The target is an archaeal thioredoxin family protein: MKLKVFVMDGCPNCPEAKRIAKEVAEELGLSYVEVDIGKPDGQIEGLMLQIASTPSIALEDEVLVRGRVLPKEELMREVLRRLEHRNDD

The starting binder is an antibody Fv: VH: EVQLVQSGAEVKKPGASVKVSCKASGYTKTIYLIHWVRQAPGQGLEWIGGIVPTVRVAKYRQKFQGRVTMTADTSTSTVYMELSSLRSEDTAVYYCARPVIRIEEDGVDRNTYVWGQGTLVTVSS VL: DVQVTQSPSSLSASVGDRVTITCRSSQSLTDSDGNKYLSWYLHKPGKAPQLLIYEGSNRASGVPDRFSGSGSGTDFTLTISSLQPEDFATYYCMQNPSLQWTFGQGTKVEIK

Predicted starting complex, target first:
């Protein structure tokens, strides 16, 4: 299961978002993936998820955070909430 | 690689409680999700539950709901599993496990786990 | 709760035999992205469980290539292409489509 961080060159908040997402992924045993929306392949993936700003974070194809940095504990709770929904209905 | 060290074997009477510890040893600042699994004699592996220490969220298998409590002490990198109202069928080896992510250059996901050495809990009158 | 059934419960085989173990889930373990939430474990008495296969078909580090996993949806298979004396163990499938783990009942492999 992949935790994806959508970034681009010159994004001032992207370094912190990357650090937080890496820590969350390590603690939960998720794959950490960076998607550069400034490059052709990343632009396609960003458009499919309607990513208009950076940093953004998704769990697989579900966007959790758009255009801002979420504190580590908040991001972790959002990820866990999505994982619990996979058992519901 | 960070290892998990569990507390020693315990002998309990029916109706008592047991608290098993699982400590991350080695040089780490990471606070892992910890799963708990048991195996009773002649039985298969059984998941009990898991805890996310950073946010103090625990999830338990429904069978154990109401009898199990998982807690964490992040200052000592230790998690605890407490099982109450013990019965003879709770006699088992109890294991803790944590995730390992191997980050490859291409970002390939390699979900593996590190297991503790096991803790024998014996429930007898 | 997701239910899982392994088959067979036990088997006897000779060194060099091809061994096949199946795992069937009550719910699909493959998501819309094709991720497979099924693993295979080897367990010997007195030792912690050892991961063999993760995500349906990927061998864990250090696992010999005689072990392979296949399947999708509700049906998964572990294959040992040429059974070795050290492969005497109990094998478990485990499903984790969420934070909850569910083990199969196990398959005991005995060498004749």
């Amino acid at each position: 299961m992949k935790l994806k961080v959508f970034v681009m060159d010159g994004c001032p908040n992207c370094p912190e978002a990357k650090r937080i997402a890496k820590e969350v992924a390590e603690e939960l045993g998720l794959s950490y993936v960076e998607v550069d929306i400034g490059k052709p392949d990343g632009q396609i993936e960003g458009l499919m998820l309607q990513i208009a700003s950076t940093p953004s974070i998704a769990l697989e194809d579900e966007v959790l955070v758009r255009g801002r940095v979420l504190p580590k504990e908040e991001l972790m709770r959002e990820v866990l909430r999505r994982l619990e929904h996979r058992n519901d209905d | 690689e960070v290892q998990l060290v569990q507390s020693g074997a315990e002998v309990k009477k029916p109706g008592a409680s047991v608290k098993v510890s699982c400590k991350a040893s080695g040089y780490t600042k990471t606070i892992y999700l910890i799963h708990w699994v048991r195996q009773a004699p002649g039985q298969g592996l059984e998941w009990i539950g898991g805890i996310v220490p950073t946010v103090r969220v625990a999830k338990y298998r429904q069978k154990f709901q109401g009898r199990v409590t998982m807690t964490a002490d992040t200052s000592t990198s230790t998690v605890y599993m407490e099982l109450s109202s013990l019965r003879s069928e709770d006699t088992a080896v109890y294991y803790c496990a944590r995730p390992v992510i191997r980050i490859e250059e291409d970002g390939v996901d390699r979900n593996t786990y590190v297991w503790g050495q096991g803790t024998l809990v014996t429930v007898s009158s | 709760d997701v239910q899982v059934t392994q088959s067979p419960s036990s088997l006897s085989a000779s060194v060099g035999d091809r061994v096949t173990i199946t795992c069937r889930s009550s719910q699909s373990l493959t998501d819309s992205d094709g991720n497979k939430y099924l693993s295979w474990y080897l367990h010997k008495p007195g030792k912690a469980p050892q991961l063999l296969i993760y995500e349906g078909s990927n061998r864990a580090s250090g696992v010999p290539d005689r072990f392979s996993g296949s399947g999708s949806g509700t049906d998964f298979t572990l294959t040992i292409s040429s059974l070795q004396p050290e492969d005497f163990a109990t094998y478990y499938c485990m499903q984790n489509p969420s934070l909850q783990w569910t083990f199969g009942q196990g398959t005991k492999v005995e060498i004749k």

The site is largely helical, with target L28, M76 and L80 forming a hydrophobic patch, E26, E27 and G29 alongside, and R86 and N87 near the C-terminus. Numbering is sequential along each chain, rather than by an antibody scheme. All structures and binding outcomes here are computed, not measured.

## Round 1: VH 55, VL 33

Problem: Do V to Y at VH position 55 and D to N at VL position 33 diminish binding?

Solution: Yes, predicted binding is greatly diminished. VH V55 sits against target E73, M76 and R77, while VL D33 lies near like-charged target E60 and D61. The variant cannot be placed reliably. Tyrosine may be too bulky, but neither mutation is tested alone.

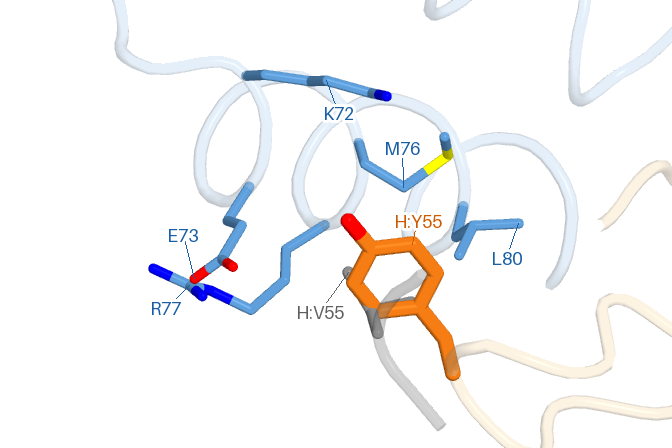
VH V55 (gray) to Y (orange), with target E73, M76 and R77 (blue). In every panel, a dashed line is a polar contact in that particular model; a bond that most other predictions lack is treated as absent in the text.

## Round 2: VL 98

Problem: Should S to G at VL position 98 bind worse than the reference, our best design so far?

Solution: No, it is predicted to bind better and becomes the reference. Serine's hydrogen bond to target N87 gives way to glancing contacts. Elsewhere, VH K59 gains a salt bridge to target E84, and VH N111 a hydrogen bond to the target G29 backbone. Glycine's flexibility may let the Fv settle differently.

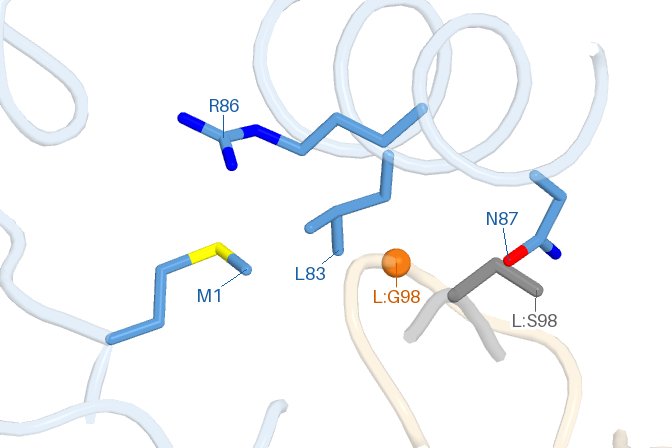
VL S98 to G, with target L83, R86 and N87.

## Round 3: VH 109

Problem: What does D to E at VH position 109 do to affinity?

Solution: It leaves predicted affinity about level, so the reference stays. A backbone hydrogen bond to target S31 fades to a faint touch, and VH N111 loses its bond to target G29. New packing between VH I101 and target L30 may compensate.

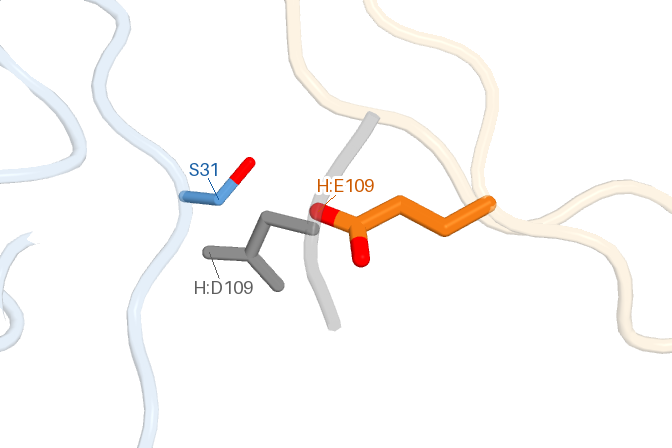
VH D109 to E near target S31, with the old binder overlaid on the new pose.

## Round 4: VH 30, VL 33

Problem: Which way do T to N at VH position 30 and D to S at VL position 33 push binding?

Solution: Upward in the prediction, and both are kept. VH T30 rests on target E27 and VL D33 lies near target E60; neither replacement holds a steady contact. Relief of charge repulsion is plausible, though the two effects cannot be separated.

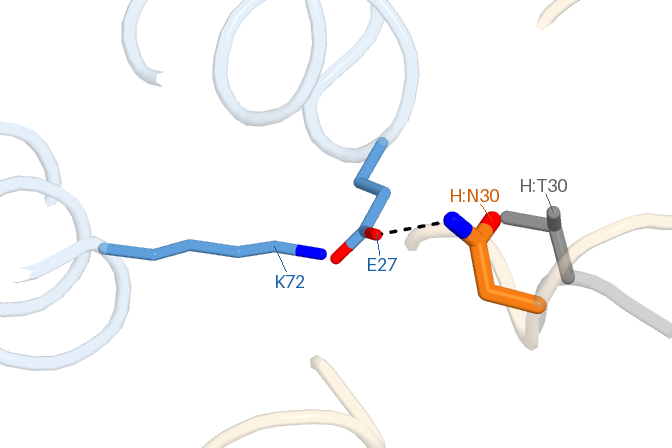
VH T30 to N, with target E27 and K72.

## Round 5: VH 55

Problem: Does V to N at VH position 55 help, hurt or do nothing?

Solution: It hurts predicted binding badly. Valine nestles against target E73, M76 and R77, with a backbone hydrogen bond to R77. Asparagine yields no trustworthy pose, probably because a polar amide suits this greasy spot poorly.

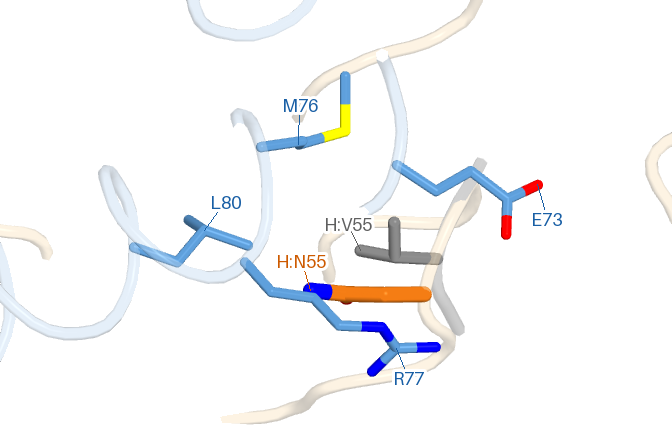
VH V55 to N, overlaid on the earlier pose, with target E73, M76 and R77.

## Round 6: VH 99

Problem: Is P to Q at VH position 99 a downgrade?

Solution: Yes, a large predicted downgrade. Proline lies against target G29, and with glutamine no convincing complex emerges. A compact, rigid ring may fit best over the backbone that glycine leaves exposed.

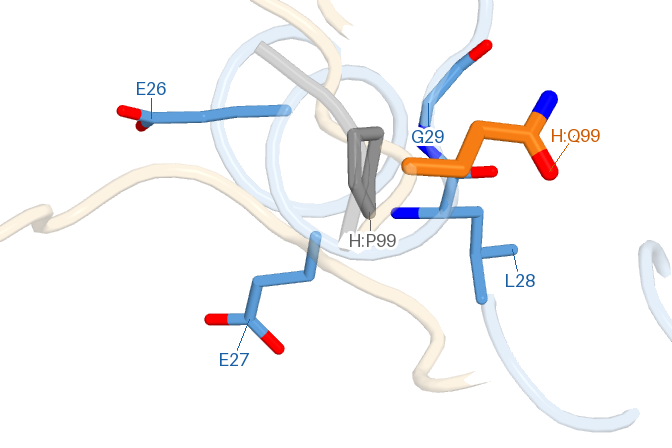
VH P99 to Q, overlaid on the earlier pose, with target E26 through G29.

## Round 7: VH 33 and 103

Problem: Is binding diminished by L to Y at VH position 33 plus I to F at VH position 103?

Solution: Yes, predicted binding falls sharply. VH L33 pairs backbones with target E27 and touches L28, while VH I103 leans on target K22 and Y32. The variant's placement is uncertain; either larger ring could crowd the interface.

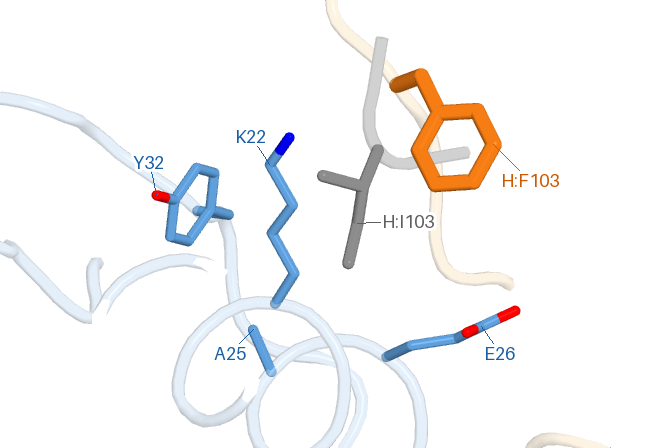
VH I103 to F, overlaid on the earlier pose, with target K22 and Y32.

## Round 8: VH 32

Problem: Should Y to G at VH position 32 bind worse than the reference?

Solution: No, it is expected to bind better, and is carried forward. Tyrosine hydrogen-bonds to target E26 and packs against E26 and E27, whereas glycine only grazes E27. VL Y37 and L99 also lose hydrogen bonds, so the contacts do not explain the gain.

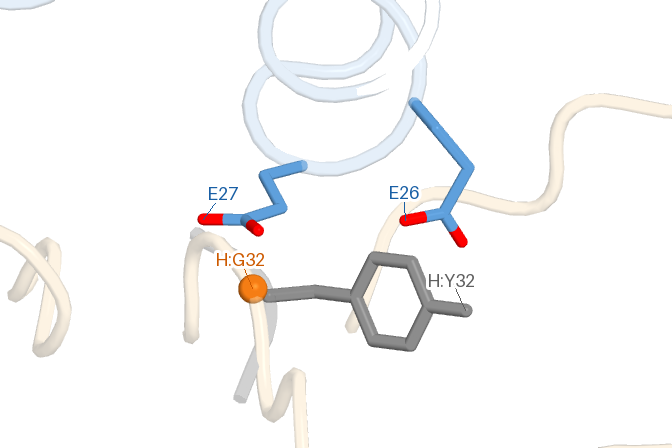
VH Y32 to G, with target E26 and E27.

## Round 9: VL 98

Problem: What does G to S at VL position 98 do to affinity?

Solution: It reduces predicted affinity, so glycine stays. Both residues skim target L83 and R86, but serine loses the light touch on N87. As in round 2, backbone freedom may matter more than direct contact.

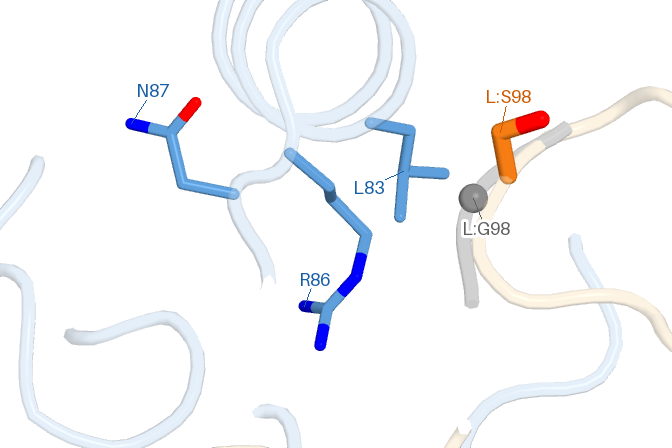
VL G98 to S, with target L83, R86 and N87.

## Round 10: VL 100

Problem: In which direction does Q to L at VL position 100 push binding?

Solution: Modelled binding essentially stays put, as does the reference. Leucine packs against target N87, which glutamine only brushes, but covering a polar residue with a hydrophobic one probably earns little.

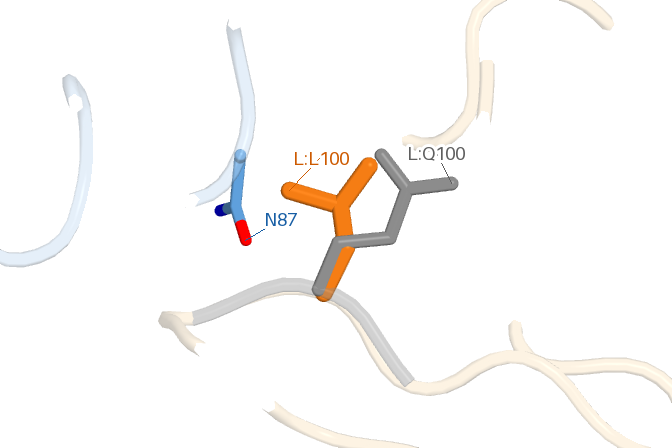
VL Q100 to L, with target N87.

## Round 11: VH 55, VL 98

Problem: Is V to T at VH position 55, with G to S at VL position 98, helpful, harmful or neutral?

Solution: Very harmful to predicted binding. Threonine trades valine's hold on target E73, M76 and R77 for faint contact with M76 and L80. The pose shifts, and VH V52 and V57 leave target L80. New contacts, including a hydrogen bond from VL S98 to target N87, apparently cannot compensate.

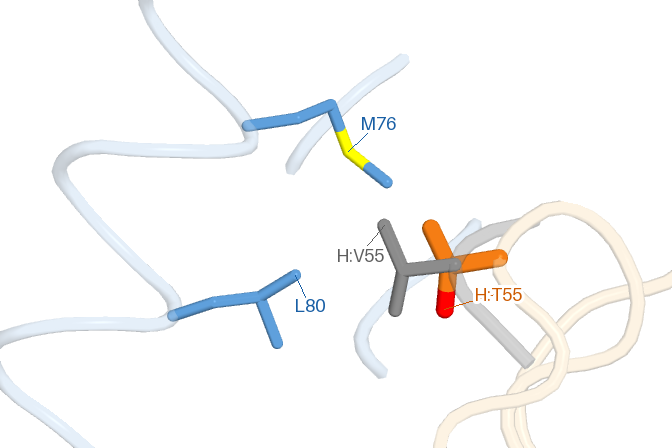
VH V55 to T near target M76 and L80, with the old binder overlaid on the new pose.

## Round 12: VH 55

Problem: Is V to T at VH position 55 a downgrade on its own?

Solution: Yes, a steep computed downgrade. Of valine's target partners, E73, M76 and R77, threonine keeps only M76, which VH T54 stops packing against. Valine and threonine are similarly shaped, suggesting that the trouble is a hydroxyl replacing a methyl.

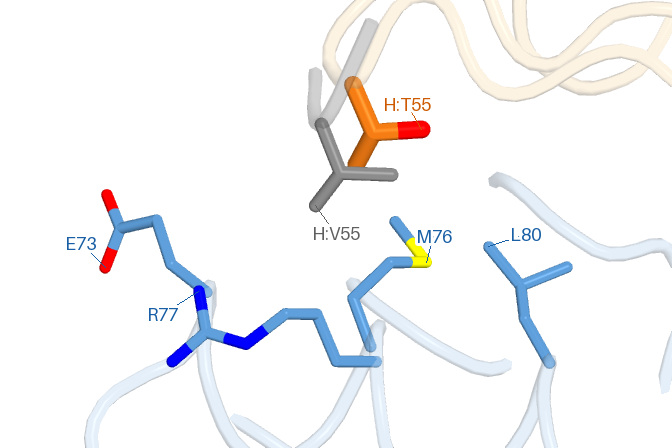
VH V55 to T, with target E73, M76 and R77.

## Round 13: VH 57, VL 97

Problem: Do V to M at VH position 57 and P to L at VL position 97 diminish binding?

Solution: No, predicted binding is enhanced, and both join the reference. Methionine preserves valine's contact with target L80. Where proline hardly reaches target R86, leucine packs against it and adds a backbone hydrogen bond. That may contribute, but neither mutation is isolated.

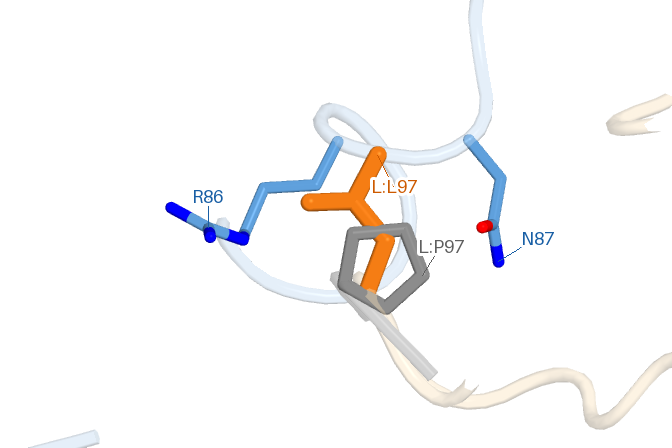
VL P97 to L, with target R86 and N87.

## Round 14: VH 99

Problem: Should P to F at VH position 99 bind worse than the reference?

Solution: Yes, worse by prediction. Phenylalanine still covers target G29, but VH L33 loses its packing against target L28, hinting that the bigger ring disturbs its surroundings.

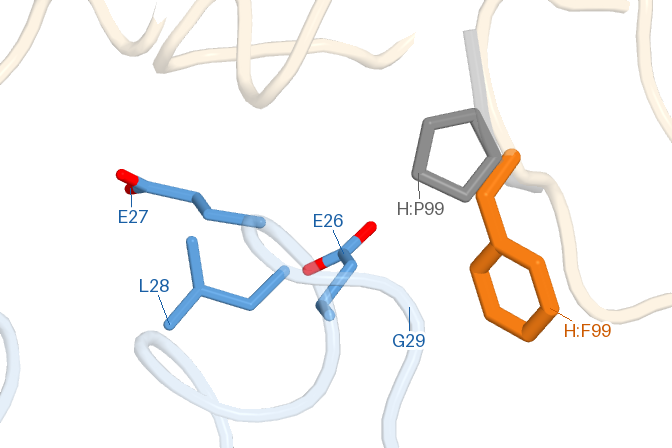
VH P99 to F, with target E26 through G29.

## Round 15: VH 54, VL 32

Problem: Is T to I at VH position 54, with S to D at VL position 32, a downgrade?

Solution: Yes, a predicted downgrade. Isoleucine keeps target M76 and adds K72 but forfeits threonine's hydrogen bond to E27, while VH V55 loses target E73. VL D32 drops serine's slight contact with target D61, perhaps through repulsion. Either mutation could be responsible.

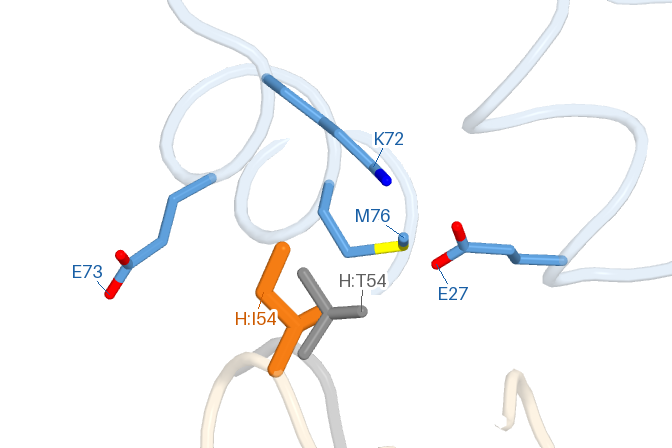
VH T54 to I, with target E27, K72 and M76.

## What the target wants

The best design overall comes from round 13: VH: EVQLVQSGAEVKKPGASVKVSCKASGYTKNIGLIHWVRQAPGQGLEWIGGIVPTVRMAKYRQKFQGRVTMTADTSTSTVYMELSSLRSEDTAVYYCARPVIRIEEDGVDRNTYVWGQGTLVTVSS VL: DVQVTQSPSSLSASVGDRVTITCRSSQSLTDSSGNKYLSWYLHKPGKAPQLLIYEGSNRASGVPDRFSGSGSGTDFTLTISSLQPEDFATYYCMQNLGLQWTFGQGTKVEIK

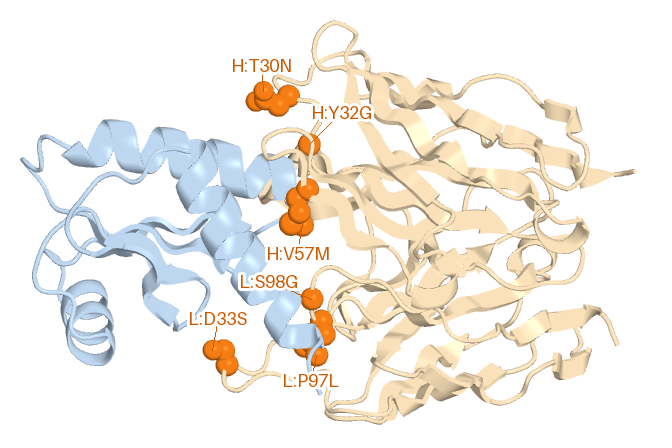
The final complex, with the target pale blue, the binder pale orange and side chains that differ from the start as orange spheres.

This design is predicted to bind far better than the start. The predictions favor hydrophobic side chains at VH 52, 55 and 57 over target L28, M76 and L80, especially valine at 55, and proline at VH 99 against target G29. VH T54 and the VH L33 backbone hydrogen-bond to target E27, while VL Y37 and L97 cover target R86.

They also favor glycine at VH 32 and VL 98 and, less certainly, uncharged residues at VL 32 and 33 near target E60 and D61. They argue against polar side chains at VH 55, glutamine or phenylalanine at VH 99 and, from paired mutations only, added aromatic bulk at VH 33, 55 or 103.